# A minibinder for a bacterial transketolase C-terminal domain-containing protein

Target sequence: MGSARIVREGTDVTLISYGSSVATCLEAAGIAAAEGRSVQVIDVRTLTPIDDATITAAVRGTGRAVVVAEAPGYASVASEIQSRVFERCFEFLEAPVRKVTGFDTPFAPPKFEHWYLPDADRVLDAIDTLHWLDEHGEEA

Starting binder sequence: DRWRKEYASLVADELERRGAYTSVMAEIAKRNLREAEGEEFDRLLKALLKQARAAGISDRVLGRLEQRAWENR

Modelled complex:
Amino acid sequence: MGSARIVREGTDVTLISYGSSVATCLEAAGIAAAEGRSVQVIDVRTLTPIDDATITAAVRGTGRAVVVAEAPGYASVASEIQSRVFERCFEFLEAPVRKVTGFDTPFAPPKFEHWYLPDADRVLDAIDTLHWLDEHGEEA
Amino acid sequence: DRWRKEYASLVADELERRGAYTSVMAEIAKRNLREAEGEEFDRLLKALLKQARAAGISDRVLGRLEQRAWENR
């Protein structure tokens, strides 16, 4: 049994989170449920090593994934998880693996941290973009 | 077949150009297709083409990429 934990069951999309982003993802999942979407949330818990087996199985089940990281200092970890998921779930994906992270800014004082950290709305926006470039608004 | 791997690479690049793949995703897809052989390659190429079509890449564009890969064989 791996170190990652499914903290919310869902069938439409998997949110892959760690640290304080878990709470953000659970808030987004609750809002999405009120809108009729079933959102699975994973708490990765440990990054050394990453529990690929649990994450892979969860994402293969939903076919859609968003990686959510709270702060700019974690951006490379989010990209690593994104690449691991894409590599392991390639055939099962119905949309690109999206990433939601904080903004990189040297000038964000502590009392304005909500301006550069992801919140539930940004996670919900990412969920809404989980499609390959479709025929409704874009032409390939 | 080297030309089929070139075709797969061109399709991954087109997915990136159109914003459906990030540069990281394009590189992973190309690596996976470069390293795959036989039936595994065929499955991955089929999945790649399915994603390209779902991203709105037309059969006309895919045909041009295939022709380009064939010409470079």

All structures and outcomes here are computed rather than measured, with each effect judged by comparing predicted interfaces.

## The helical face and the loop beside it

What happens when the binder takes I28A, L44A and A55V together? Its Ile28, in helix 2, rests against target Ser83, Phe86 and Glu87. In helix 3, its Leu44 meets target Phe90 and its Ala55 meets target Trp132.

Prediction: Computed binding goes down, and the variant has no reliable placement on the target. Trimming two hydrophobic side chains may remove useful packing, though valine could also contribute. The starting design remains the parent sequence, on which edits are made.

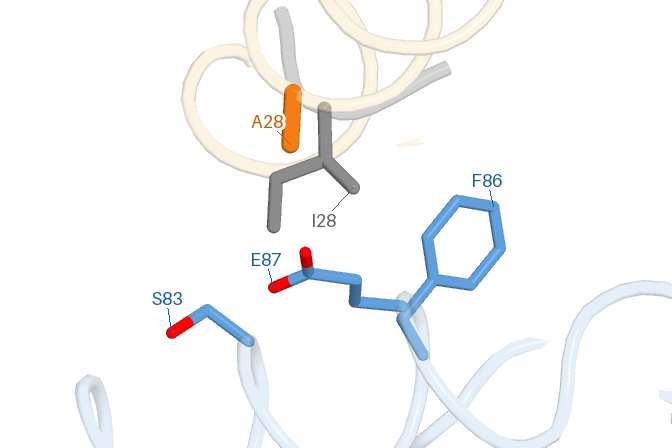
I28A is overlaid on the parent pose beside target Ser83, Phe86 and Glu87, with the old side chain gray, the new one orange and target residues blue. These views use one predicted model apiece and draw its polar contacts as dashes; the text counts only contacts that most of the models share.

Binder Arg18, in helix 1, only grazes target Leu133. What does reversing its charge with R18E do?

Prediction: The edit is expected to hurt, and the binding pose is uncertain. Repulsion from the target's acidic tail is conceivable, but so light a contact explains little.

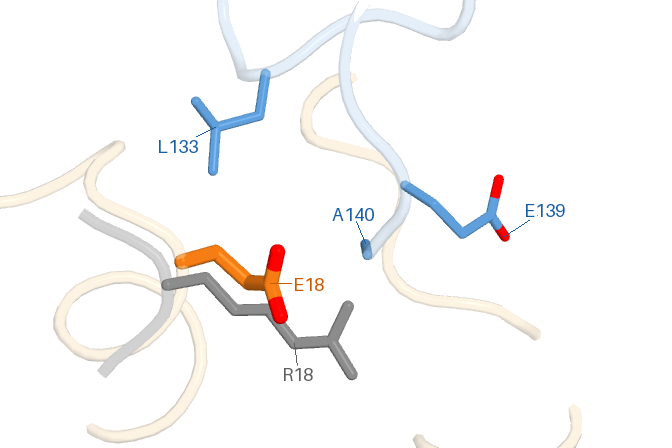
R18E is overlaid on the parent pose near target Leu133, Glu139 and Ala140.

In the loop after binder helix 1, Ala20 lies against target Trp132 and Leu133. How does the longer side chain of A20M fare?

Prediction: This variant is predicted to bind worse, with no settled pose. Methionine suits hydrophobic neighbours, but there may be too little room for it here.

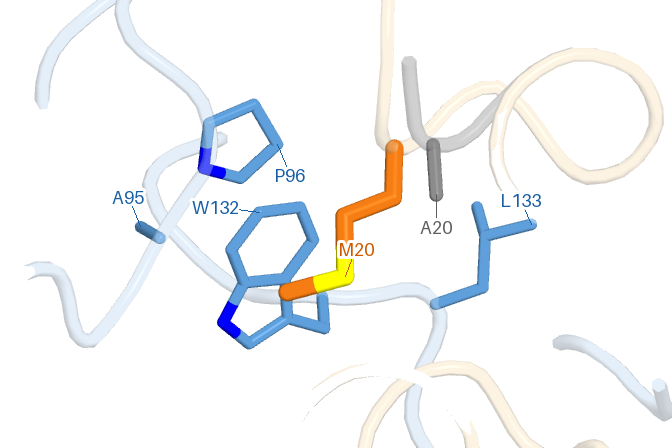
A20M is overlaid on the parent pose among target Ala95, Pro96, Trp132 and Leu133.

What if binder Arg18, at the edge of target Leu133, keeps its positive charge through R18K?

Prediction: This is also a predicted loss, without a dependable pose. Since lysine and glutamate both fall short, charge alone is an unlikely explanation. Arginine's shape or reach may matter.

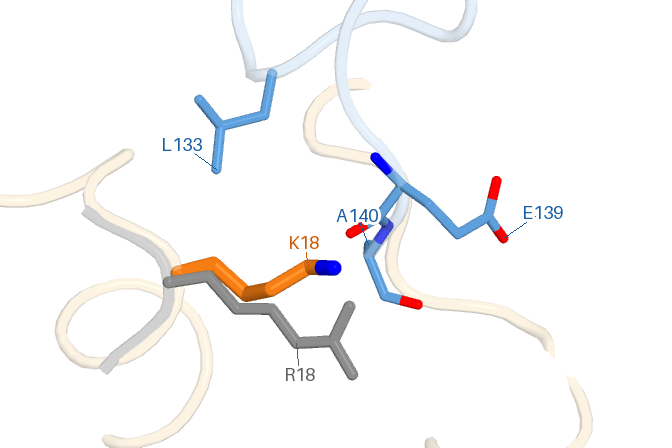
R18K is overlaid on the parent pose near target Leu133, Glu139 and Ala140.

## Around target Phe90

Ala47, in binder helix 3, sits against target Phe90 and Glu91. What follows from A47D?

Prediction: The variant is expected to be a weaker binder, and its placement is unclear. Aspartate would put a negative charge beside an aromatic ring and another acid, probably a poor match for both.

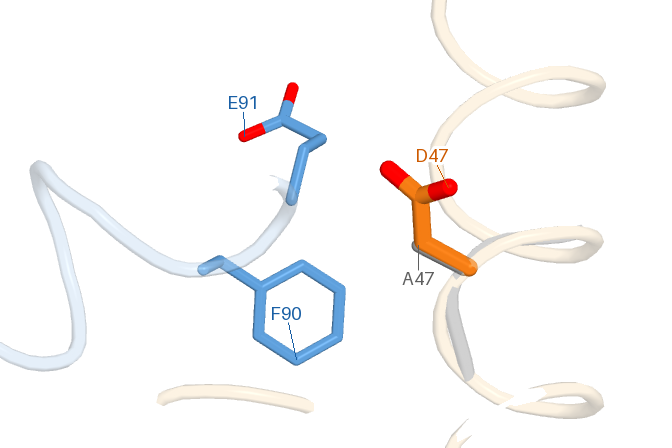
A47D is overlaid on the parent pose beside target Phe90 and Glu91.

Asn32, in binder helix 2, makes only glancing contact with target Glu87. What comes of making it hydrophobic with N32I?

Prediction: Computed binding goes up sharply. Ile32 packs against target Glu87 and Phe90, and binder Gln51 gains packing against Phe90 while binder Leu44 loses it. The branched hydrocarbon probably covers the aromatic ring better than a polar amide can. N32I is carried forward into the parent sequence.

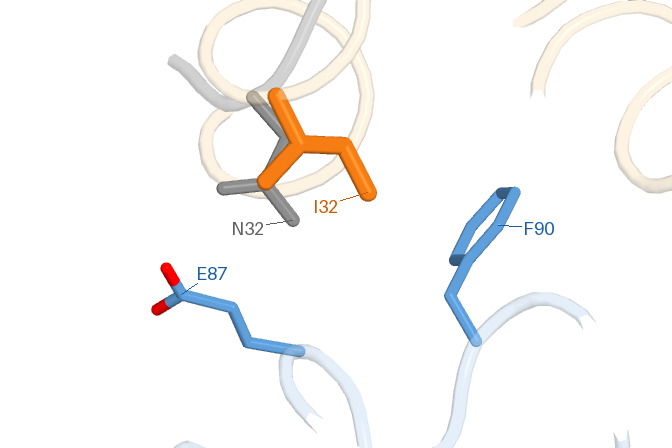
N32I is shown with target Glu87 and Phe90.

Binder Ala29 in helix 2, and Leu48 and Gln51 in helix 3, all touch target Phe90. Gln51 also hydrogen-bonds to its backbone and meets target Trp132. How do A29R, L48N and Q51K act together?

Prediction: They bring a large predicted loss and leave no trustworthy pose. Surrounding a phenyl ring with charged and polar groups is probably costly, though no single edit can be blamed.

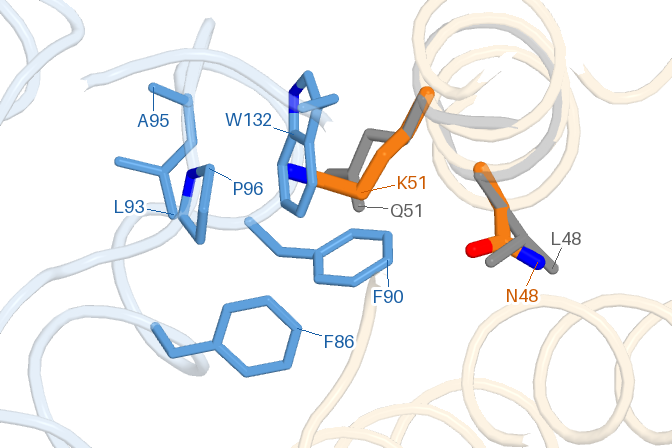
Q51K and L48N are overlaid on the parent pose near target Phe86, Phe90, Pro96 and Trp132.

## The periphery at binder helix 4

Binder Arg60, in helix 4, has no lasting contact with the target. What does R60E do?

Prediction: Computed binding is about the same. Glutamate makes no steady contact either, which likely explains the tolerance. The parent sequence keeps arginine.

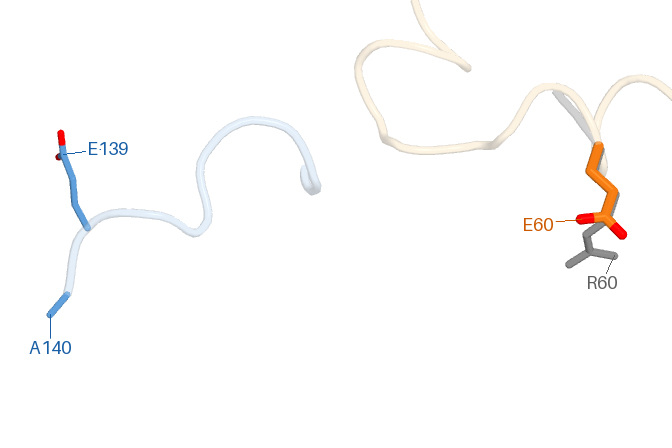
R60E is shown with target Glu139 and Ala140.

## Target Phe90 and Glu91

What about A47I, L48I and Q51Y, all in binder helix 3? The three original residues touch target Phe90, with Ala47 also reaching target Glu91, and Gln51 supplying its hydrogen bond and its contact with target Trp132.

Prediction: The variant is predicted to bind far worse, and the pose shifts. Ile47 keeps only Glu91, Ile48 scarcely reaches Phe90, and Tyr51 moves to target Leu93, Ala95 and Pro96. Binder Leu44 regains Phe90 and binder Lys50 forms a salt bridge with target Glu94, but binder Met25 and Ala54 lose target Pro96 and Trp132, respectively. The altered shapes may fit less snugly around Phe90, a cost the new contacts do not offset.

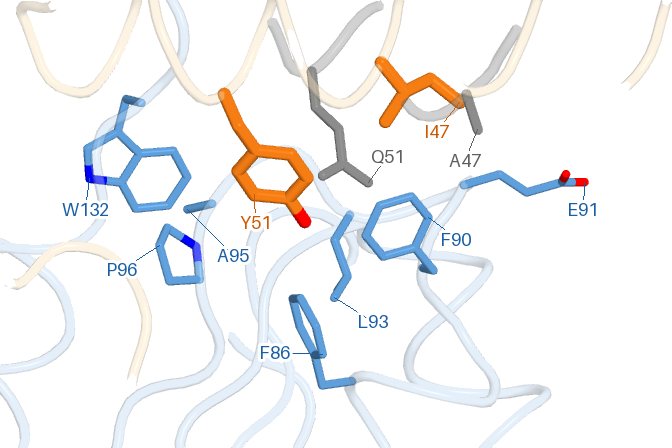
Q51Y and A47I are shown with target Phe90, Glu91, Leu93, Ala95, Pro96 and Trp132.

Leu33, in binder helix 2, just brushes target Phe90. What does an aromatic ring do here, in L33F?

Prediction: Expected binding is essentially unchanged. Phe33 and binder Leu44 now lie against Phe90, while binder Gln51 stops packing against it, so the changes may cancel. The parent sequence stays as it is.

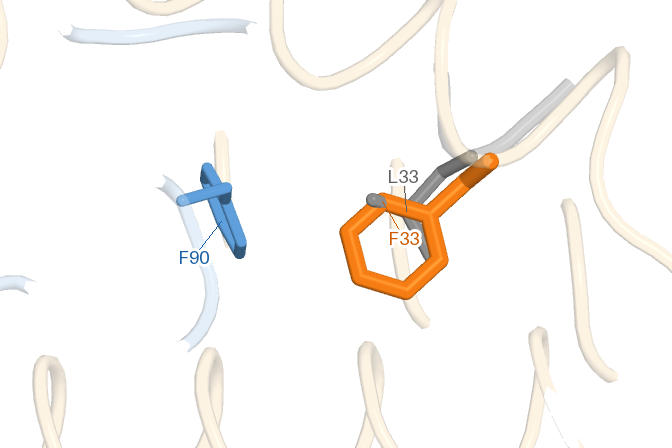
L33F is shown beside target Phe90.

Binder Ala29 presents its methyl group to target Phe90. How does A29Q compare?

Prediction: It is expected to hurt badly, and no clear pose emerges. A longer, polar side chain probably fits poorly where helix 2 approaches the ring, consistent with the variant containing A29R.

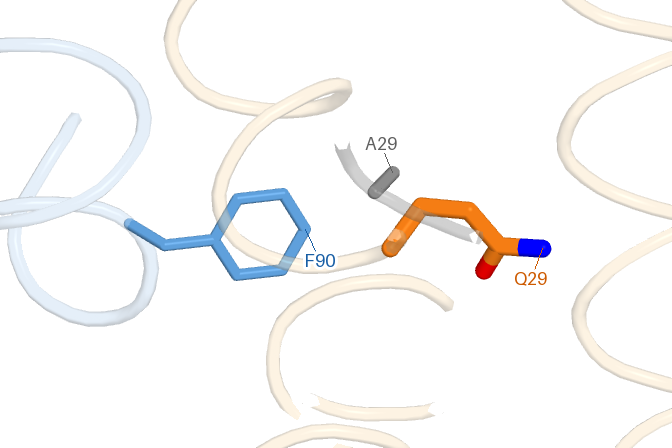
A29Q is overlaid on the parent pose beside target Phe90.

Arg43, in binder helix 3, forms a salt bridge with target Glu91. What is the effect of R43E?

Prediction: Computed binding drops steeply, and the binder cannot be placed reliably. The likely cause is attraction turned into repulsion. The same reversal is neutral at binder position 60, which has no steady partner on the target.

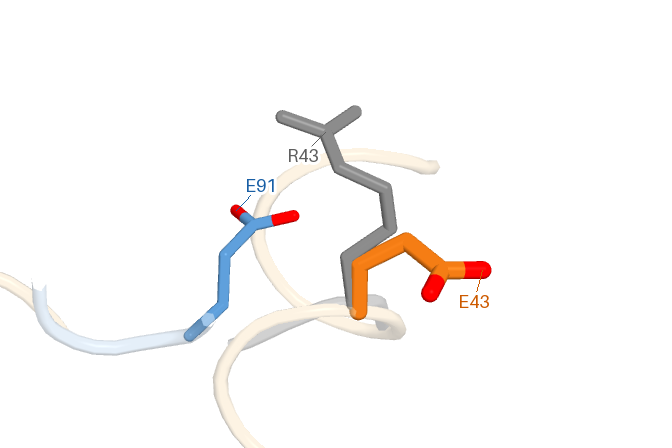
R43E is overlaid on the parent pose beside target Glu91.

## From target Trp132 to Phe86

Gly19, in the binder's loop, skims target Leu133, and binder Ala55 lightly touches both that residue and target Trp132. Binder Gln51 spans target Phe90 and Trp132. What happens with G19I, Q51Y and A55R?

Prediction: This variant is expected to be a much weaker binder, with an unresolved pose. Losing a flexible glycine could strain the loop, and the larger side chains could crowd the target. Both variants containing Q51Y fare poorly, but neither isolates it.

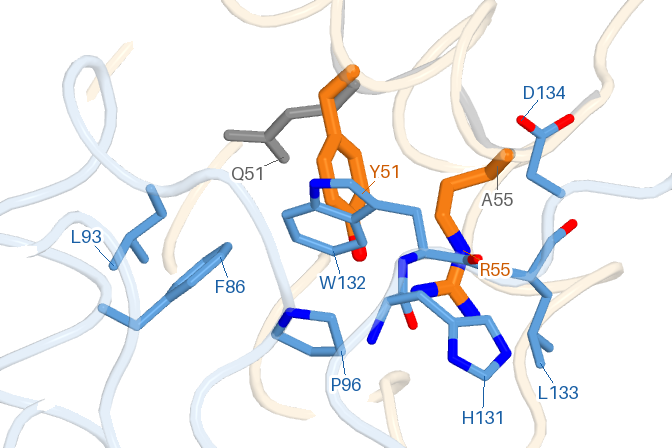
Q51Y and A55R are overlaid on the parent pose near target Phe86, Pro96, His131, Trp132 and Leu133.

How do S9D, A29I and R60E fare together? Binder Ala29 touches target Phe90, whereas binder Ser9, in helix 1, and Arg60 have no stable target contacts.

Prediction: The result is a predicted loss, even though Ile29 reaches both target Phe86 and Phe90 and binder Arg43 adds packing against target Glu91. Asp9 and Glu60 make no steady contact. R60E alone is neutral, so crowding at position 29 or a helix unsettled by aspartate seems more likely, but the contacts do not decide it.

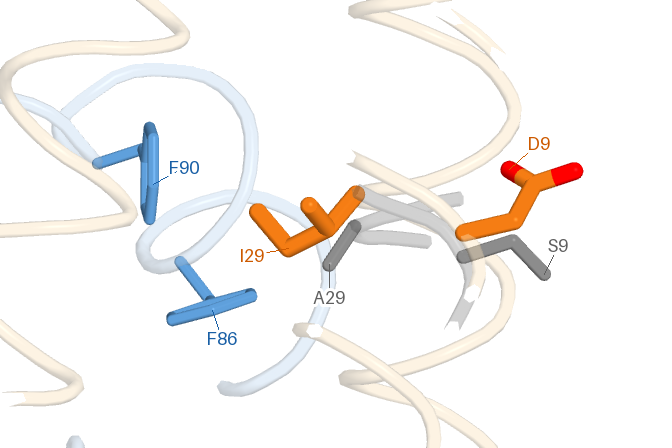
A29I and S9D are shown with target Phe86 and Phe90.

Binder Gln51 hydrogen-bonds to the backbone of target Phe90 and rests against that residue and target Trp132. What does Q51D do alone?

Prediction: The variant is predicted to bind far worse and has no well-defined pose. Aspartate is shorter, charged and unable to donate a hydrogen bond. Glutamine's reach and neutral amide may suit this spot, which also fits the lysine and tyrosine variants.

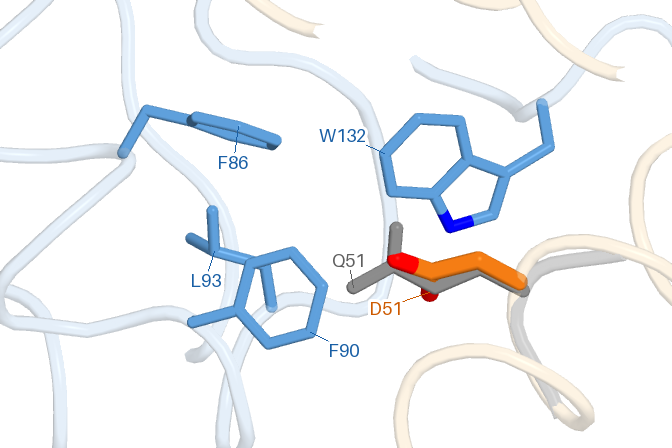
Q51D is overlaid on the parent pose among target Phe86, Phe90, Leu93 and Trp132.

## The rim of the interface

In the parent sequence, Arg18 rests on target Ala140, Leu33 grazes target Phe90, and Arg43 pairs with target Glu91. What comes of R18Q, L33K and R43E?

Prediction: Computed binding goes down a long way, leaving the pose in doubt. R43E produces a large predicted loss alone and could account for this one, so little can be learned about the other two edits.

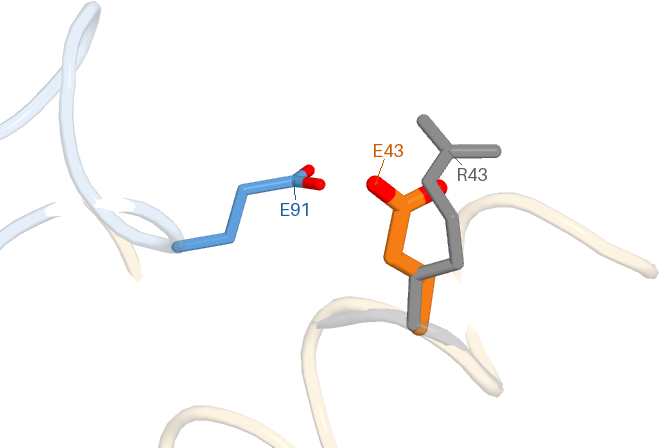
R43E is overlaid on the parent pose next to target Glu91.

Binder Leu15, in helix 1, and Lys46, in helix 3, lack steady target contacts, while binder Leu33 only just reaches target Phe90. What do L15I, L33F and K46R do together?

Prediction: They give a predicted gain, and the pose shifts. Phe33 packs against Phe90, Ile15 brushes target Pro96, and Arg46 has no steady partner. Binder Ala20 and Tyr21 gain contact with Pro96, while binder Met25 leaves it for target Gln82. Binder Ile32 loses target Glu87, and binder Gln51 gives up its hydrogen bond, so that bond appears dispensable in this pose. Since L33F alone is neutral, the gain may come from the combination reseating the binder. All three edits are carried forward.

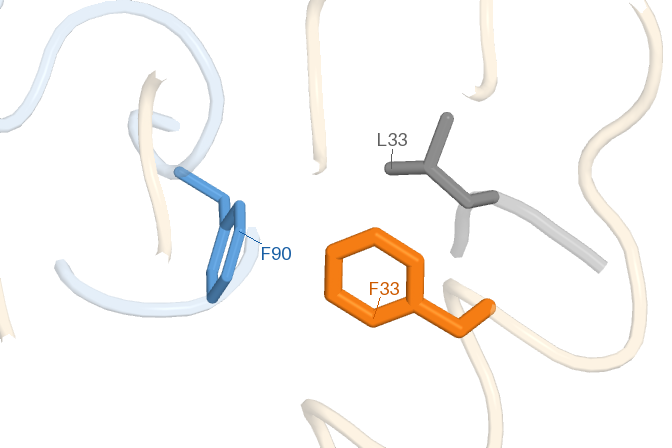
L33F is shown next to target Phe90.

## The whole interface

The best design carries L15I, N32I, L33F and K46R. It is predicted to bind far better than the starting design, and its interface is modelled with confidence.

Final binder sequence: DRWRKEYASLVADEIERRGAYTSVMAEIAKRIFREAEGEEFDRLLRALLKQARAAGISDRVLGRLEQRAWENR

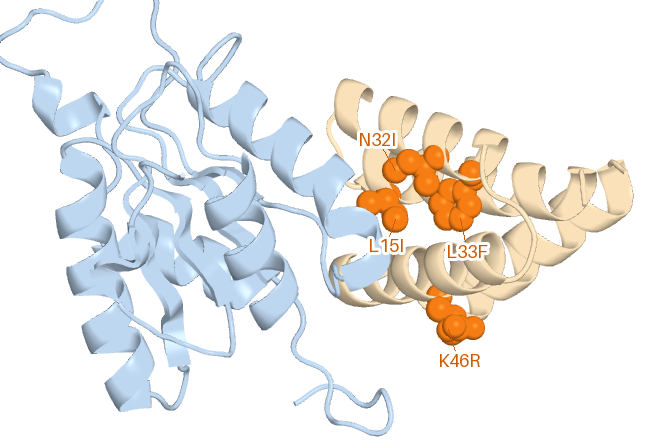
The final complex is shown with the target pale blue, the binder pale orange and the side chains that differ from the start as orange spheres.

The predictions favor a hydrophobic cradle for target Phe90, formed by binder Ala29, Ile32 and Phe33 in helix 2 and Leu44, Ala47 and Leu48 in helix 3. Isoleucine at position 32 is the only edit that gives a predicted gain alone, and phenylalanine at 33 accompanies a gain only in combination. Alanine remains the preferred residue at 29 and 47, suggesting that the cradle needs small side chains as well as large ones.

Beside the cradle, binder Tyr21, Met25 and Ile28 cover target Phe86 with largely hydrophobic surfaces, and binder Ala20 and Tyr21 meet target Pro96. Positive charges suit the neighbouring acids, with binder Arg31 pairing with target Glu87 and binder Arg43 with target Glu91. Glutamine is favored at binder position 51, where it ends up against target Leu93, Ala95 and Pro96, while binder Ala54 makes a backbone hydrogen bond with target His131.

In the binder, the predictions argue against acids at 43, 47 and 51, long polar side chains at 29, and added bulk at 20. They also favor keeping Arg18, although its contacts do not show why.